An antibody Fv against a four-helix bundle protein

The starting design was an antibody Fv of 239 residues that sat against the helices of its target, a four-helix bundle protein from the Bacteroidota/Chlorobiota group. All structures and binding effects described here were computed, and none was measured.

Target sequence: MHKVENLKIWTKSIALTKAVYLLIASLPKDEKFGLTSQIKRSAVSIPSNIAEGAGRNSNKEFKHFLSIANGSNYELHTQLLLLIELNLIHEEKVQPIIEQCIEIQKMNYVFQQKL

Starting design: VH: EVQLVESGGGLVQPGGSLRLSCAASGFSFNNALINWVRQAPGKGLEWVGEILSIDDDDTTHYAESVKGRFTISRDDSKNSLYLQMNSLKTEDTAVYYCARQDDFLDIDPDGFGGLDPWGQGTTVTVSS VL: DIVMTQTPLSLSVTPGQPASISCKSSQSLRLPYGSDFLNWVLQKPGQSPQRLIYEASNRASGVPDRFSGSGSGTDFTLKISRVEAEDVGVYYCMQSFSLNTFGQGTKLEIK

Predicted complex (target, then binder):
């Protein structure tokens, strides 16, 4: 049985999403920081696309959704760097989450190459 | 302690077949990426093929030099992998290693993409 | 598909002196945000190969700090700051960007 919860790339992307939400919880809670909304969307998109790919019937489709998930990961990574560059969150707090992004980027790429 | 042990090497005539085994201890082949690598006498390392096992799905890839002749398979009941070598040629003479490539589905700070551990190797000689 | 070219193929070094090995790939091994899928492997005489460096510059557990890897994209270097007798063997670079491919190997000897 294909279980998405047995895919470590998915469980790690869930953990990444949790870490992102905790990170940005200290920012002002409003729409004037459009960046916060974009960060949430990008973070959620990663595990969502992995799960959708895992639910498809072919490795080619799975690879396609993994590629979409990794695109969202690169987008999130850039948005996290913007938090540092704009002095919105201290680098010490953001950097561990960027490392989670990079790990998932590597896992996703390697996984795609095997499908 | 994570270990890989190869076996099944021997002398075989050109055109013959041989099956090598790779037994794992200390980890499961499920969600693992395992490679076969060979080394001809006095030569360098040459990648032969790989098997990625995710749950009940196995995905394999092979070097062009062995594609169509070699097959990698898994037997979970024995926690073992096999390299089935058919239509053997004298240039297939080598020491054959199995090696785990870091579990790309898991965080491993000590070698994403690297090969560790390696088995001790098993020798295949193809000659008349 | 990806060709890995090592230079030199043989290196003879006086104990205590530095050594440097070059590895070039026929295409980039780098992901957009900084990961290079280049590994270094050491095979000591009579032994199985062992992991030395992963992701171009990270030492595997137990590897002495006199070993360092550098480079990015297509050009990579392994350096040994002070060669010791136990460093004798054949050094291989290996790309893991698309399947796996080894360089030809560099034999390190003590003179």
């Amino acid at each position: 049985m294909h279980k998405v919860e047995n895919l470590k790339i998915w469980t790690k992307s869930i953990a990444l999403t949790k870490a992102v939400y905790l990170l940005i919880a200290s920012l002002p809670k409003d729409e004037k920081f459009g960046l916060t909304s974009q960060i949430k969307r990008s973070a959620v998109s990663i595990p969502s696309n992995i799960a959708e790919g895992a639910g498809r019937n072919s490795n080619k489709e799975f690879k396609h959704f993994l590629s979409i998930a990794n695109g969202s990961n690169y987008e999130l990574h850039t948005q996290l760097l913007l938090l540092i560059e704009l002095n919105l969150i201290h680098e010490e707090k953001v950097q561990p989450i960027i490392e989670q992004c990079i790990e998932i980027q590597k896992m996703n790429y390697v996984f795609q190459q095997k499908l | 302690e994570v270990q890989l042990v190869e076996s099944g090497g021997g002398l075989v005539q050109p055109g013959g077949s041989l099956r090598l085994s790779c037994a794992a201890s200390g980890f499961s082949f499920n969600n693992a990426l395992i490679n076969w690598v060979r080394q001809a006498p006095g030569k360098g390392l040459e990648w032969v093929g790989e098997i990625l096992s995710i749950d009940d799905d196995d995905t394999t890839h092979y070097a062009e030099s062995v594609k169509g002749r070699f097959t990698i398979s898994r037997d979970d009941s024995k926690n073992s992998l096999y390299l089935q070598m058919n239509s053997l040629k004298t240039e297939d003479t080598a020491v054959y290693y199995c090696a785990r490539q870091d579990d790309f589905l898991d965080i491993d700070p000590d070698g994403f993409g690297g090969l560790d551990p390696w088995g001790q190797g098993t020798t295949v000689t193809v000659s008349s | 598909d990806i060709v890995m070219t090592q230079t030199p193929l043989s290196l003879s070094v006086t104990p205590g002196q530095p050594a440097s090995i070059s590895c070039k790939s026929s295409q980039s091994l780098r992901l957009p945000y900084g990961s290079d899928f280049l590994n270094w492997v050491l095979q000591k005489p009579g032994q199985s190969p062992q992991r030395l460096i992963y992701e171009a510059s990270n030492r595997a557990s137990g590897v002495p700090d006199r070993f360092s890897g550098s480079g990015s994209g297509t050009d990579f270097t392994l350096k040994i700051s002070r060669v010791e007798a136990e460093d004798v063997g054949v050094y291989y670079c290996m790309q893991s960007f698309s399947l796996n491919t080894f360089g030809q190997g560099t034999k390190l000897e003590i003179k």

Residues are numbered sequentially along each chain, not by an antibody scheme. The heavy chain gathered around target Phe111 and Lys114, with its third hypervariable loop, CDR-H3, reaching across Val110. The light chain covered target Lys106 and Tyr109 and extended to Tyr74 and His77. Each design was made from the best one so far, called the parent, and compared with it.

The first substitution, heavy-chain D106N, altered a CDR-H3 aspartate that grazed target Lys8 and Lys12. The predicted outcome was a wash, and the parent was kept. The asparagine still brushed Lys8, suggesting that the charge at this edge contributed little.

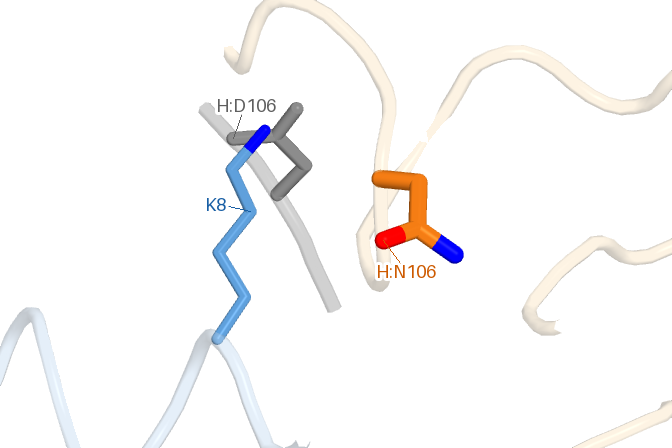
Heavy-chain D106N near target Lys8, with the parent laid onto the new pose, the old side chain gray, the new one orange and target residues blue. Here and below, any dashes link polar atoms that lie close in one sampled model; only those that persist from model to model count as bonds in the text.

Heavy-chain L33W enlarged a CDR-H1 leucine that rested against target Lys114. This design underperformed the parent in predicted binding. The tryptophan touched both Lys114 and Val110 of the target, so the contacts alone did not explain the loss; its bulk may have been hard to accommodate.

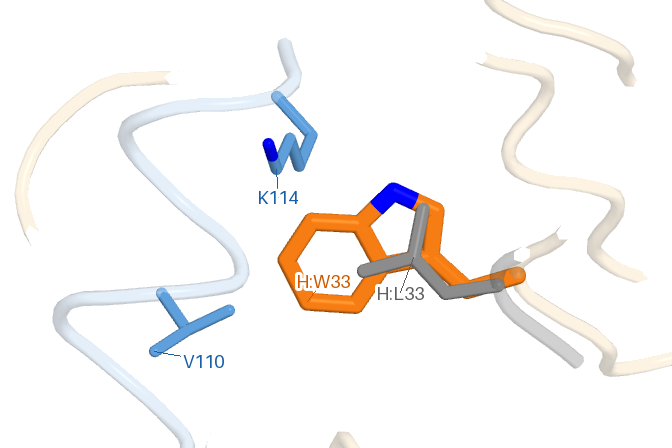
Heavy-chain L33W with target Val110 and Lys114.

Next came heavy-chain L105N + heavy-chain F112V + light-chain Y33S. The leucine had skimmed target Lys8, the phenylalanine had covered Lys106, Met107 and Val110, and the tyrosine had lain against Tyr74 and His77 while hydrogen-bonding to Thr78. With these substitutions included, the binder was predicted to fall far short of the parent. It could not be placed reliably on the target. Shrinking three large side chains may have removed too much nonpolar surface.

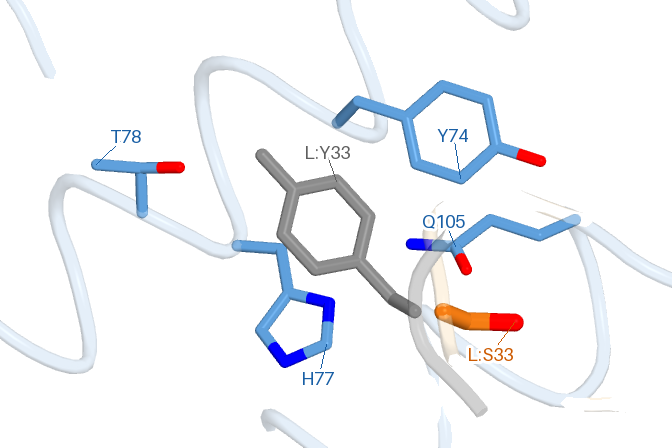
Light-chain Y33S with target Tyr74, His77, Thr78 and Gln105.

Heavy-chain G113L added a side chain at a CDR-H3 position that had no lasting contact with the target. The resulting binder was predicted to engage more tightly, and it became the parent. The leucine settled against target Val110, probably extending the nonpolar cover over that valine.

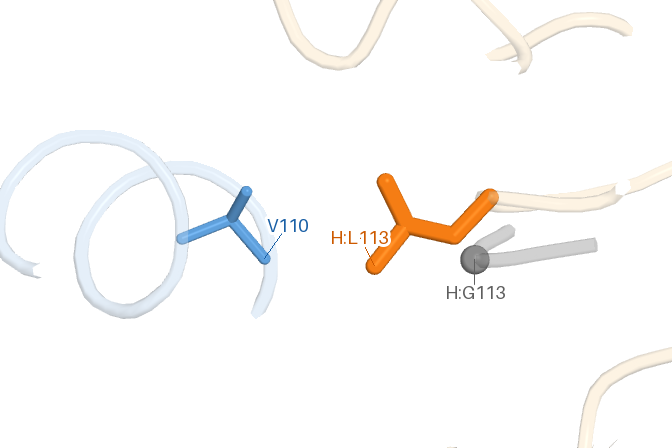
Heavy-chain G113L with target Val110.

Heavy-chain F104Y + heavy-chain L113K + light-chain F97Y changed that leucine and two phenylalanines. The heavy-chain ring had touched target Val110, Phe111 and Lys114, while the light-chain residue had leaned on Tyr109 and hydrogen-bonded to it through its own backbone. The complex was expected to form much less readily than the parent's. No dependable pose emerged. A lysine charge beside target Val110 was a plausible cause, though the two new hydroxyls could also have contributed.

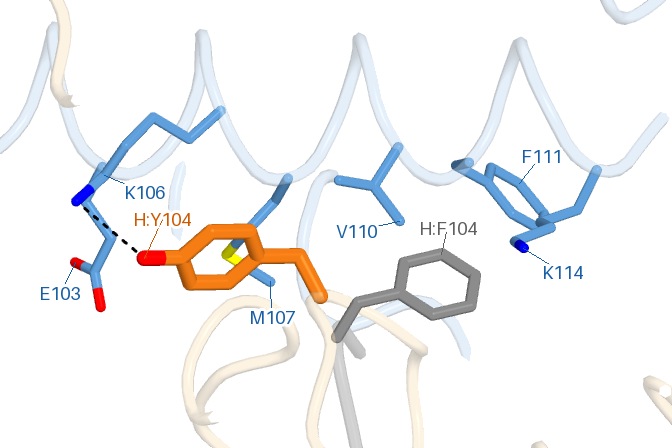
Heavy-chain F104Y with target residues including Met107, Val110, Phe111 and Lys114.

Heavy-chain G114S replaced a CDR-H3 glycine that made no regular contact with the target. Predicted binding strength held level, and the parent stayed. The serine found no partner either, which probably explained the indifference.

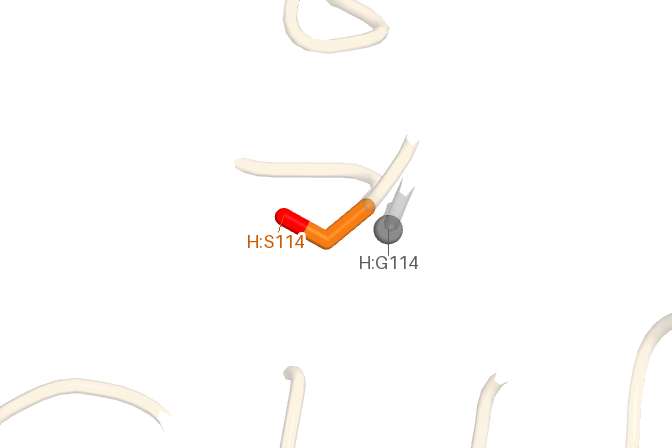
Heavy-chain G114S, with no target residue near enough to draw.

In heavy-chain L105E + light-chain F37Y + light-chain S98T, the original leucine had grazed target Lys8 and Met107, the phenylalanine had pressed on Lys106, Tyr109 and Val110, and the serine had brushed Gln113. Relative to the parent, the computed outcome was a loss. The tyrosine exchanged packing against target Lys106 for a hydrogen bond to its backbone, the other new residues made only glancing contacts, and heavy-chain Phe104 left target Lys114. The new bond may not have repaid the lost packing, but no substitution was isolated.

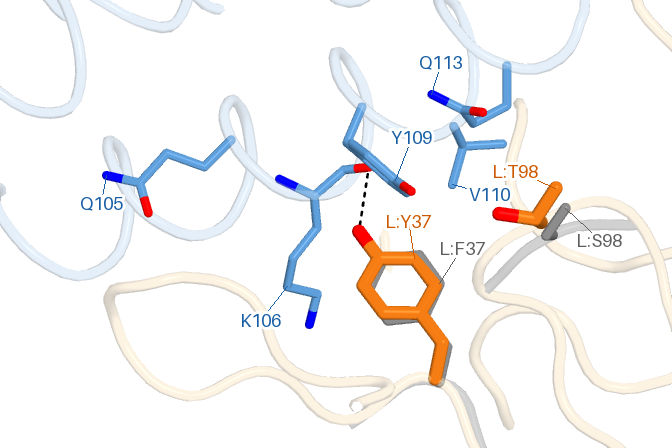
Light-chain F37Y + S98T with target Gln105, Lys106, Tyr109, Val110 and Gln113.

Heavy-chain I54Y + heavy-chain L105D + light-chain E55D replaced an isoleucine lying on target Phe111, the leucine near Lys8 and Met107, and a glutamate that both packed and formed a salt bridge with Lys106. The design was predicted to underperform the parent. Yet the tyrosine added contacts with target His2, Asn6 and Leu7 and hydrogen bonds to the backbone of Lys3 and Leu7, while the backbone of heavy-chain Asp105 bonded to target Lys8. Light-chain Asp55 kept the salt bridge but lost the packing. That shorter reach, or the cost of stripping water from polar groups, may have outweighed the additions.

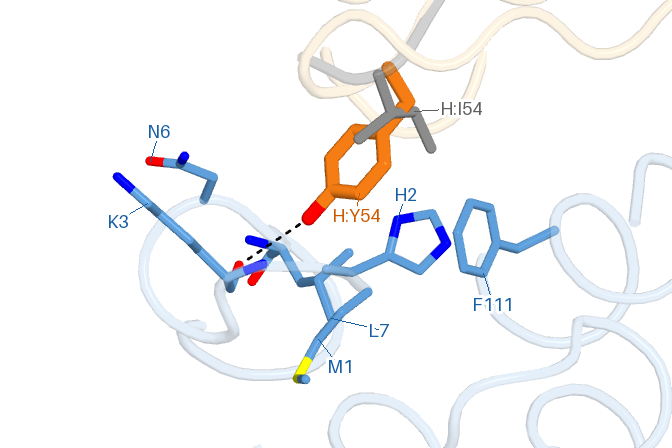
Heavy-chain I54Y with target Met1, His2, Lys3, Asn6, Leu7 and Phe111.

Heavy-chain D110E lengthened a CDR-H3 aspartate that had no steady partner on the target. With it included, modelled binding tracked the parent closely, and the substitution was dropped. The glutamate likewise stayed off the target, presumably leaving the same charge in solvent.

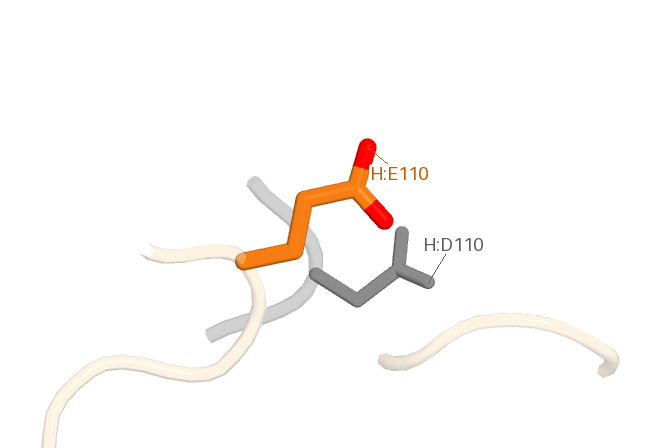
Heavy-chain D110E, with no target residue within drawing range.

Heavy-chain I107F + heavy-chain F112V + light-chain Y33F altered residues that had touched, respectively, target Glu103, Lys106 and Val110, and Tyr74, His77 and Thr78. This binder was predicted to engage about as tightly as the parent, which was retained. Heavy-chain Phe107 still met target Glu103, but the valine made no stable contact and heavy-chain Phe104 left target Lys114. Light-chain Phe33 stayed on target Tyr74 and His77 without the bond to Thr78. Unless the effects cancelled, neither that hydroxyl nor the ring of heavy-chain Phe112 was essential.

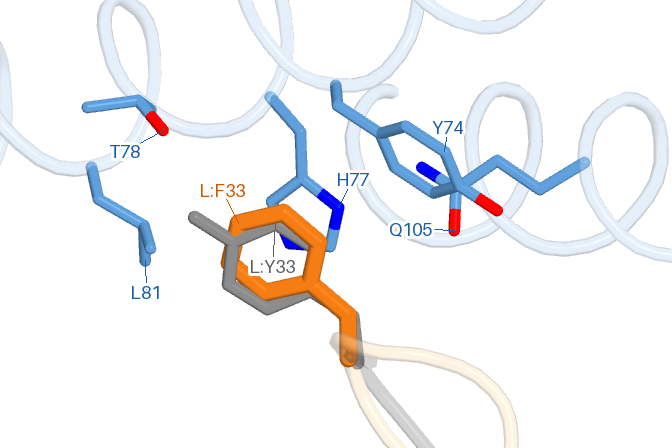
Light-chain Y33F with target Tyr74, His77, Thr78, Leu81 and Gln105.

Heavy-chain E50A shortened a CDR-H2 glutamate that lay against target Lys114 and formed a salt bridge with it. The complex was predicted to form far less readily than the parent's. The alanine held no contact, and heavy-chain Phe104 and Leu113 came away from target Lys114 and Val110 respectively, although heavy-chain Thr59 reached target Leu115. The charge pair appeared to anchor the surrounding packing.

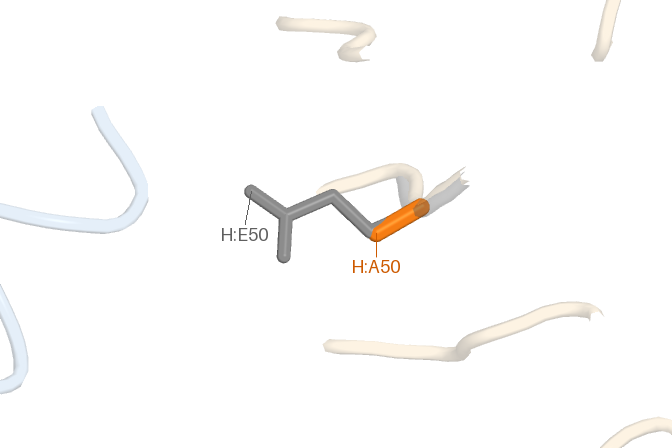
Heavy-chain E50A, with the parent laid onto the new pose and no target residue close enough to draw.

Heavy-chain L33I + light-chain S35T + light-chain F97V put beta-branched side chains at positions that had contacted target Lys114, Lys106 and Tyr109, respectively. Predicted binding strength shrank sharply from the parent's. The isoleucine kept its contact, but the threonine and valine only grazed the target, and the hydrogen bond to Tyr109 disappeared. Light-chain Leu31 also left target Lys106, and heavy-chain Phe104 left target Lys114. These changes pointed tentatively to a loosened light-chain grip.

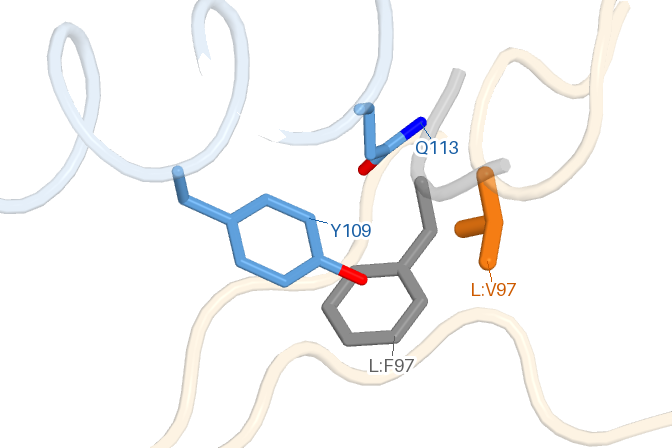
Light-chain F97V with target Tyr109 and Gln113.

Light-chain F97V was then made alone, replacing the CDR-L3 ring that lay on target Tyr109. The predicted outcome against the parent was a large loss. The packing and backbone hydrogen bond again gave way to faint contacts, and the same two contacts elsewhere were lost, despite new ones with target Gln105 and Leu115. This substitution could thus account for the preceding result, probably because valine was too short to seat the loop on Tyr109.

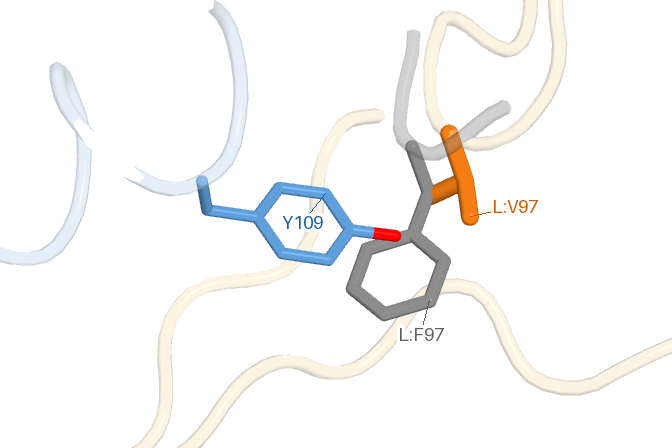
Light-chain F97V with target Tyr109.

Heavy-chain F29L + heavy-chain D103I + light-chain D36S changed three residues without persistent target contacts. The design was predicted to outbind the parent and replaced it. Of the new residues only the isoleucine met the target, at Val110. Heavy-chain Phe104 moved from target Val110 and Lys114 to Lys8, heavy-chain Leu105 reached target Glu103, and heavy-chain Thr59 hydrogen-bonded to the backbone of target Lys114, while light-chain Glu55 lost its packing on target Lys106. An aliphatic group in place of a charge near Val110 was a likely benefit, but the three substitutions were not separated.

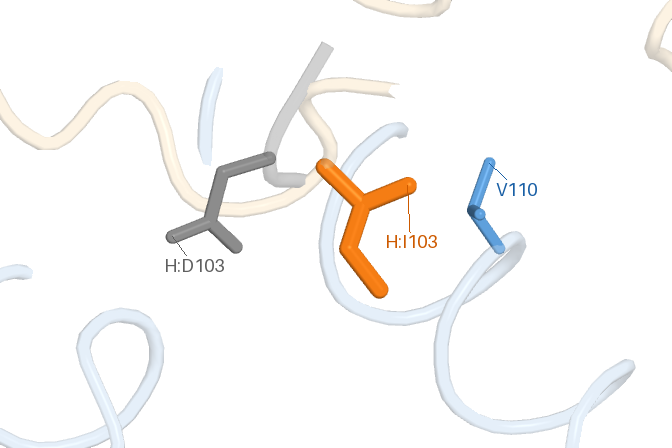
Heavy-chain D103I with target Val110.

Heavy-chain F104G removed the ring that now rested on target Lys8. With this substitution, the binder was expected to outbind the parent, and it was carried forward. The glycine only skimmed target Lys8 and Met107, but neighbouring heavy-chain Leu105 left target Glu103 and made a backbone-to-backbone hydrogen bond with Lys8. Heavy-chain Thr59 traded its bond to target Lys114 for one to Asn59 and a contact with Leu115, and heavy-chain Asp55 lost a bond to target Asn6. Glycine's small size and flexibility may have let the loop backbone approach more closely.

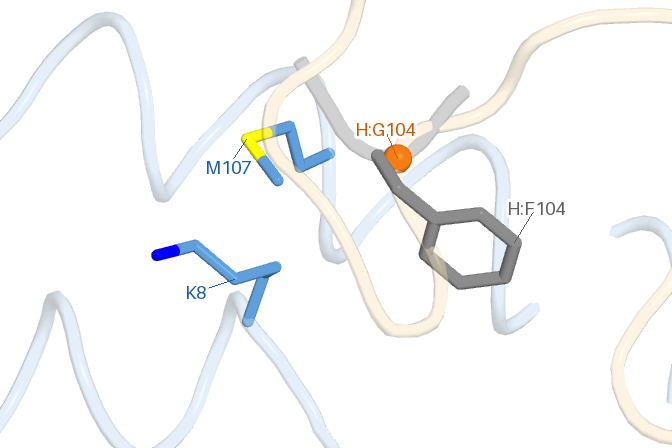
Heavy-chain F104G with target Lys8 and Met107.

Heavy-chain D106E extended an aspartate that lightly touched target Asn6 and Lys8. The binder was computed to engage about as tightly as the parent, which remained in place. The glutamate lay against Asn6, but this peripheral contact apparently added little.

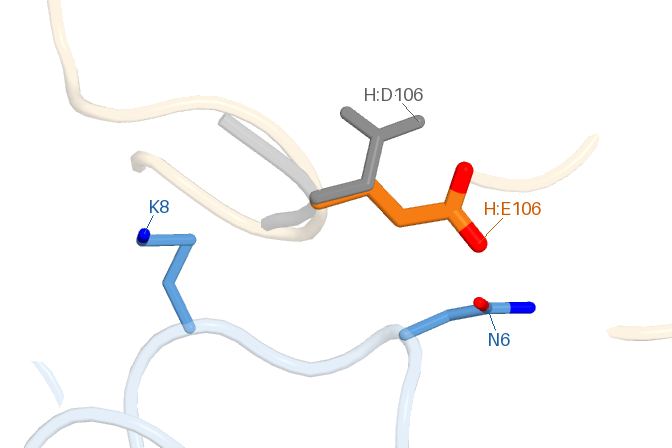
Heavy-chain D106E with target Asn6 and Lys8.

Light-chain Y33Q replaced the CDR-L1 tyrosine that sat against target Tyr74, His77 and Ile102. The complex was predicted to form less readily than the parent's. The glutamine touched target Tyr74, Ile102 and Gln105 and hydrogen-bonded to the Ile102 backbone, but lost His77; light-chain Glu55 regained its packing on target Lys106. Together with the earlier designs containing phenylalanine or serine here, this suggested a preference for an aromatic ring.

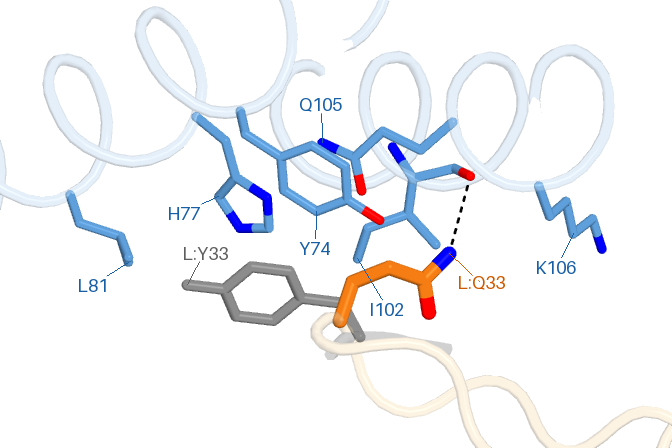
Light-chain Y33Q with target Tyr74, His77, Leu81, Ile102, Gln105 and Lys106.

The best design overall carried heavy-chain F29L + D103I + F104G + G113L and light-chain D36S. It was predicted to bind far better than the starting design, and its interface was modelled with confidence.

Final design: VH: EVQLVESGGGLVQPGGSLRLSCAASGFSLNNALINWVRQAPGKGLEWVGEILSIDDDDTTHYAESVKGRFTISRDDSKNSLYLQMNSLKTEDTAVYYCARQDIGLDIDPDGFLGLDPWGQGTTVTVSS VL: DIVMTQTPLSLSVTPGQPASISCKSSQSLRLPYGSSFLNWVLQKPGQSPQRLIYEASNRASGVPDRFSGSGSGTDFTLKISRVEAEDVGVYYCMQSFSLNTFGQGTKLEIK

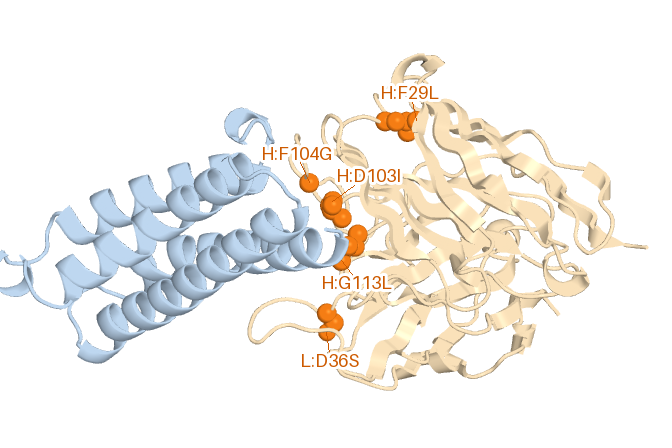
The whole final complex, with the target pale blue, the binder pale orange and side chains that differ from the start as orange spheres.

Taken together, the predictions favored a binder that covered target Val110 with nonpolar side chains and met the flanking lysines with acids. Heavy-chain Ile103 and Leu113 supplied aliphatic cover, heavy-chain Glu50 paired with target Lys114, and light-chain Glu55 paired with target Lys106. Aromatic rings suited the light chain, with Phe97 on target Tyr109, Tyr33 on target Tyr74 and His77 and, less certainly, Phe37 across target Lys106, Tyr109 and Val110. Once heavy-chain Ile103 was present, glycine was favored beside it, with the loop backbone bonding to target Lys8. Heavy-chain Asp108 also formed salt bridges with target Lys8 and Lys12, though it was never varied.

The predictions weighed most clearly against removing the acid at heavy-chain position 50 or the ring at light-chain position 97, and also against tryptophan at heavy-chain position 33 and glutamine at light-chain position 33. Conservative substitutions at the rim made little predicted difference, and added hydrogen bonds or contacts did not by themselves signal better predicted binding.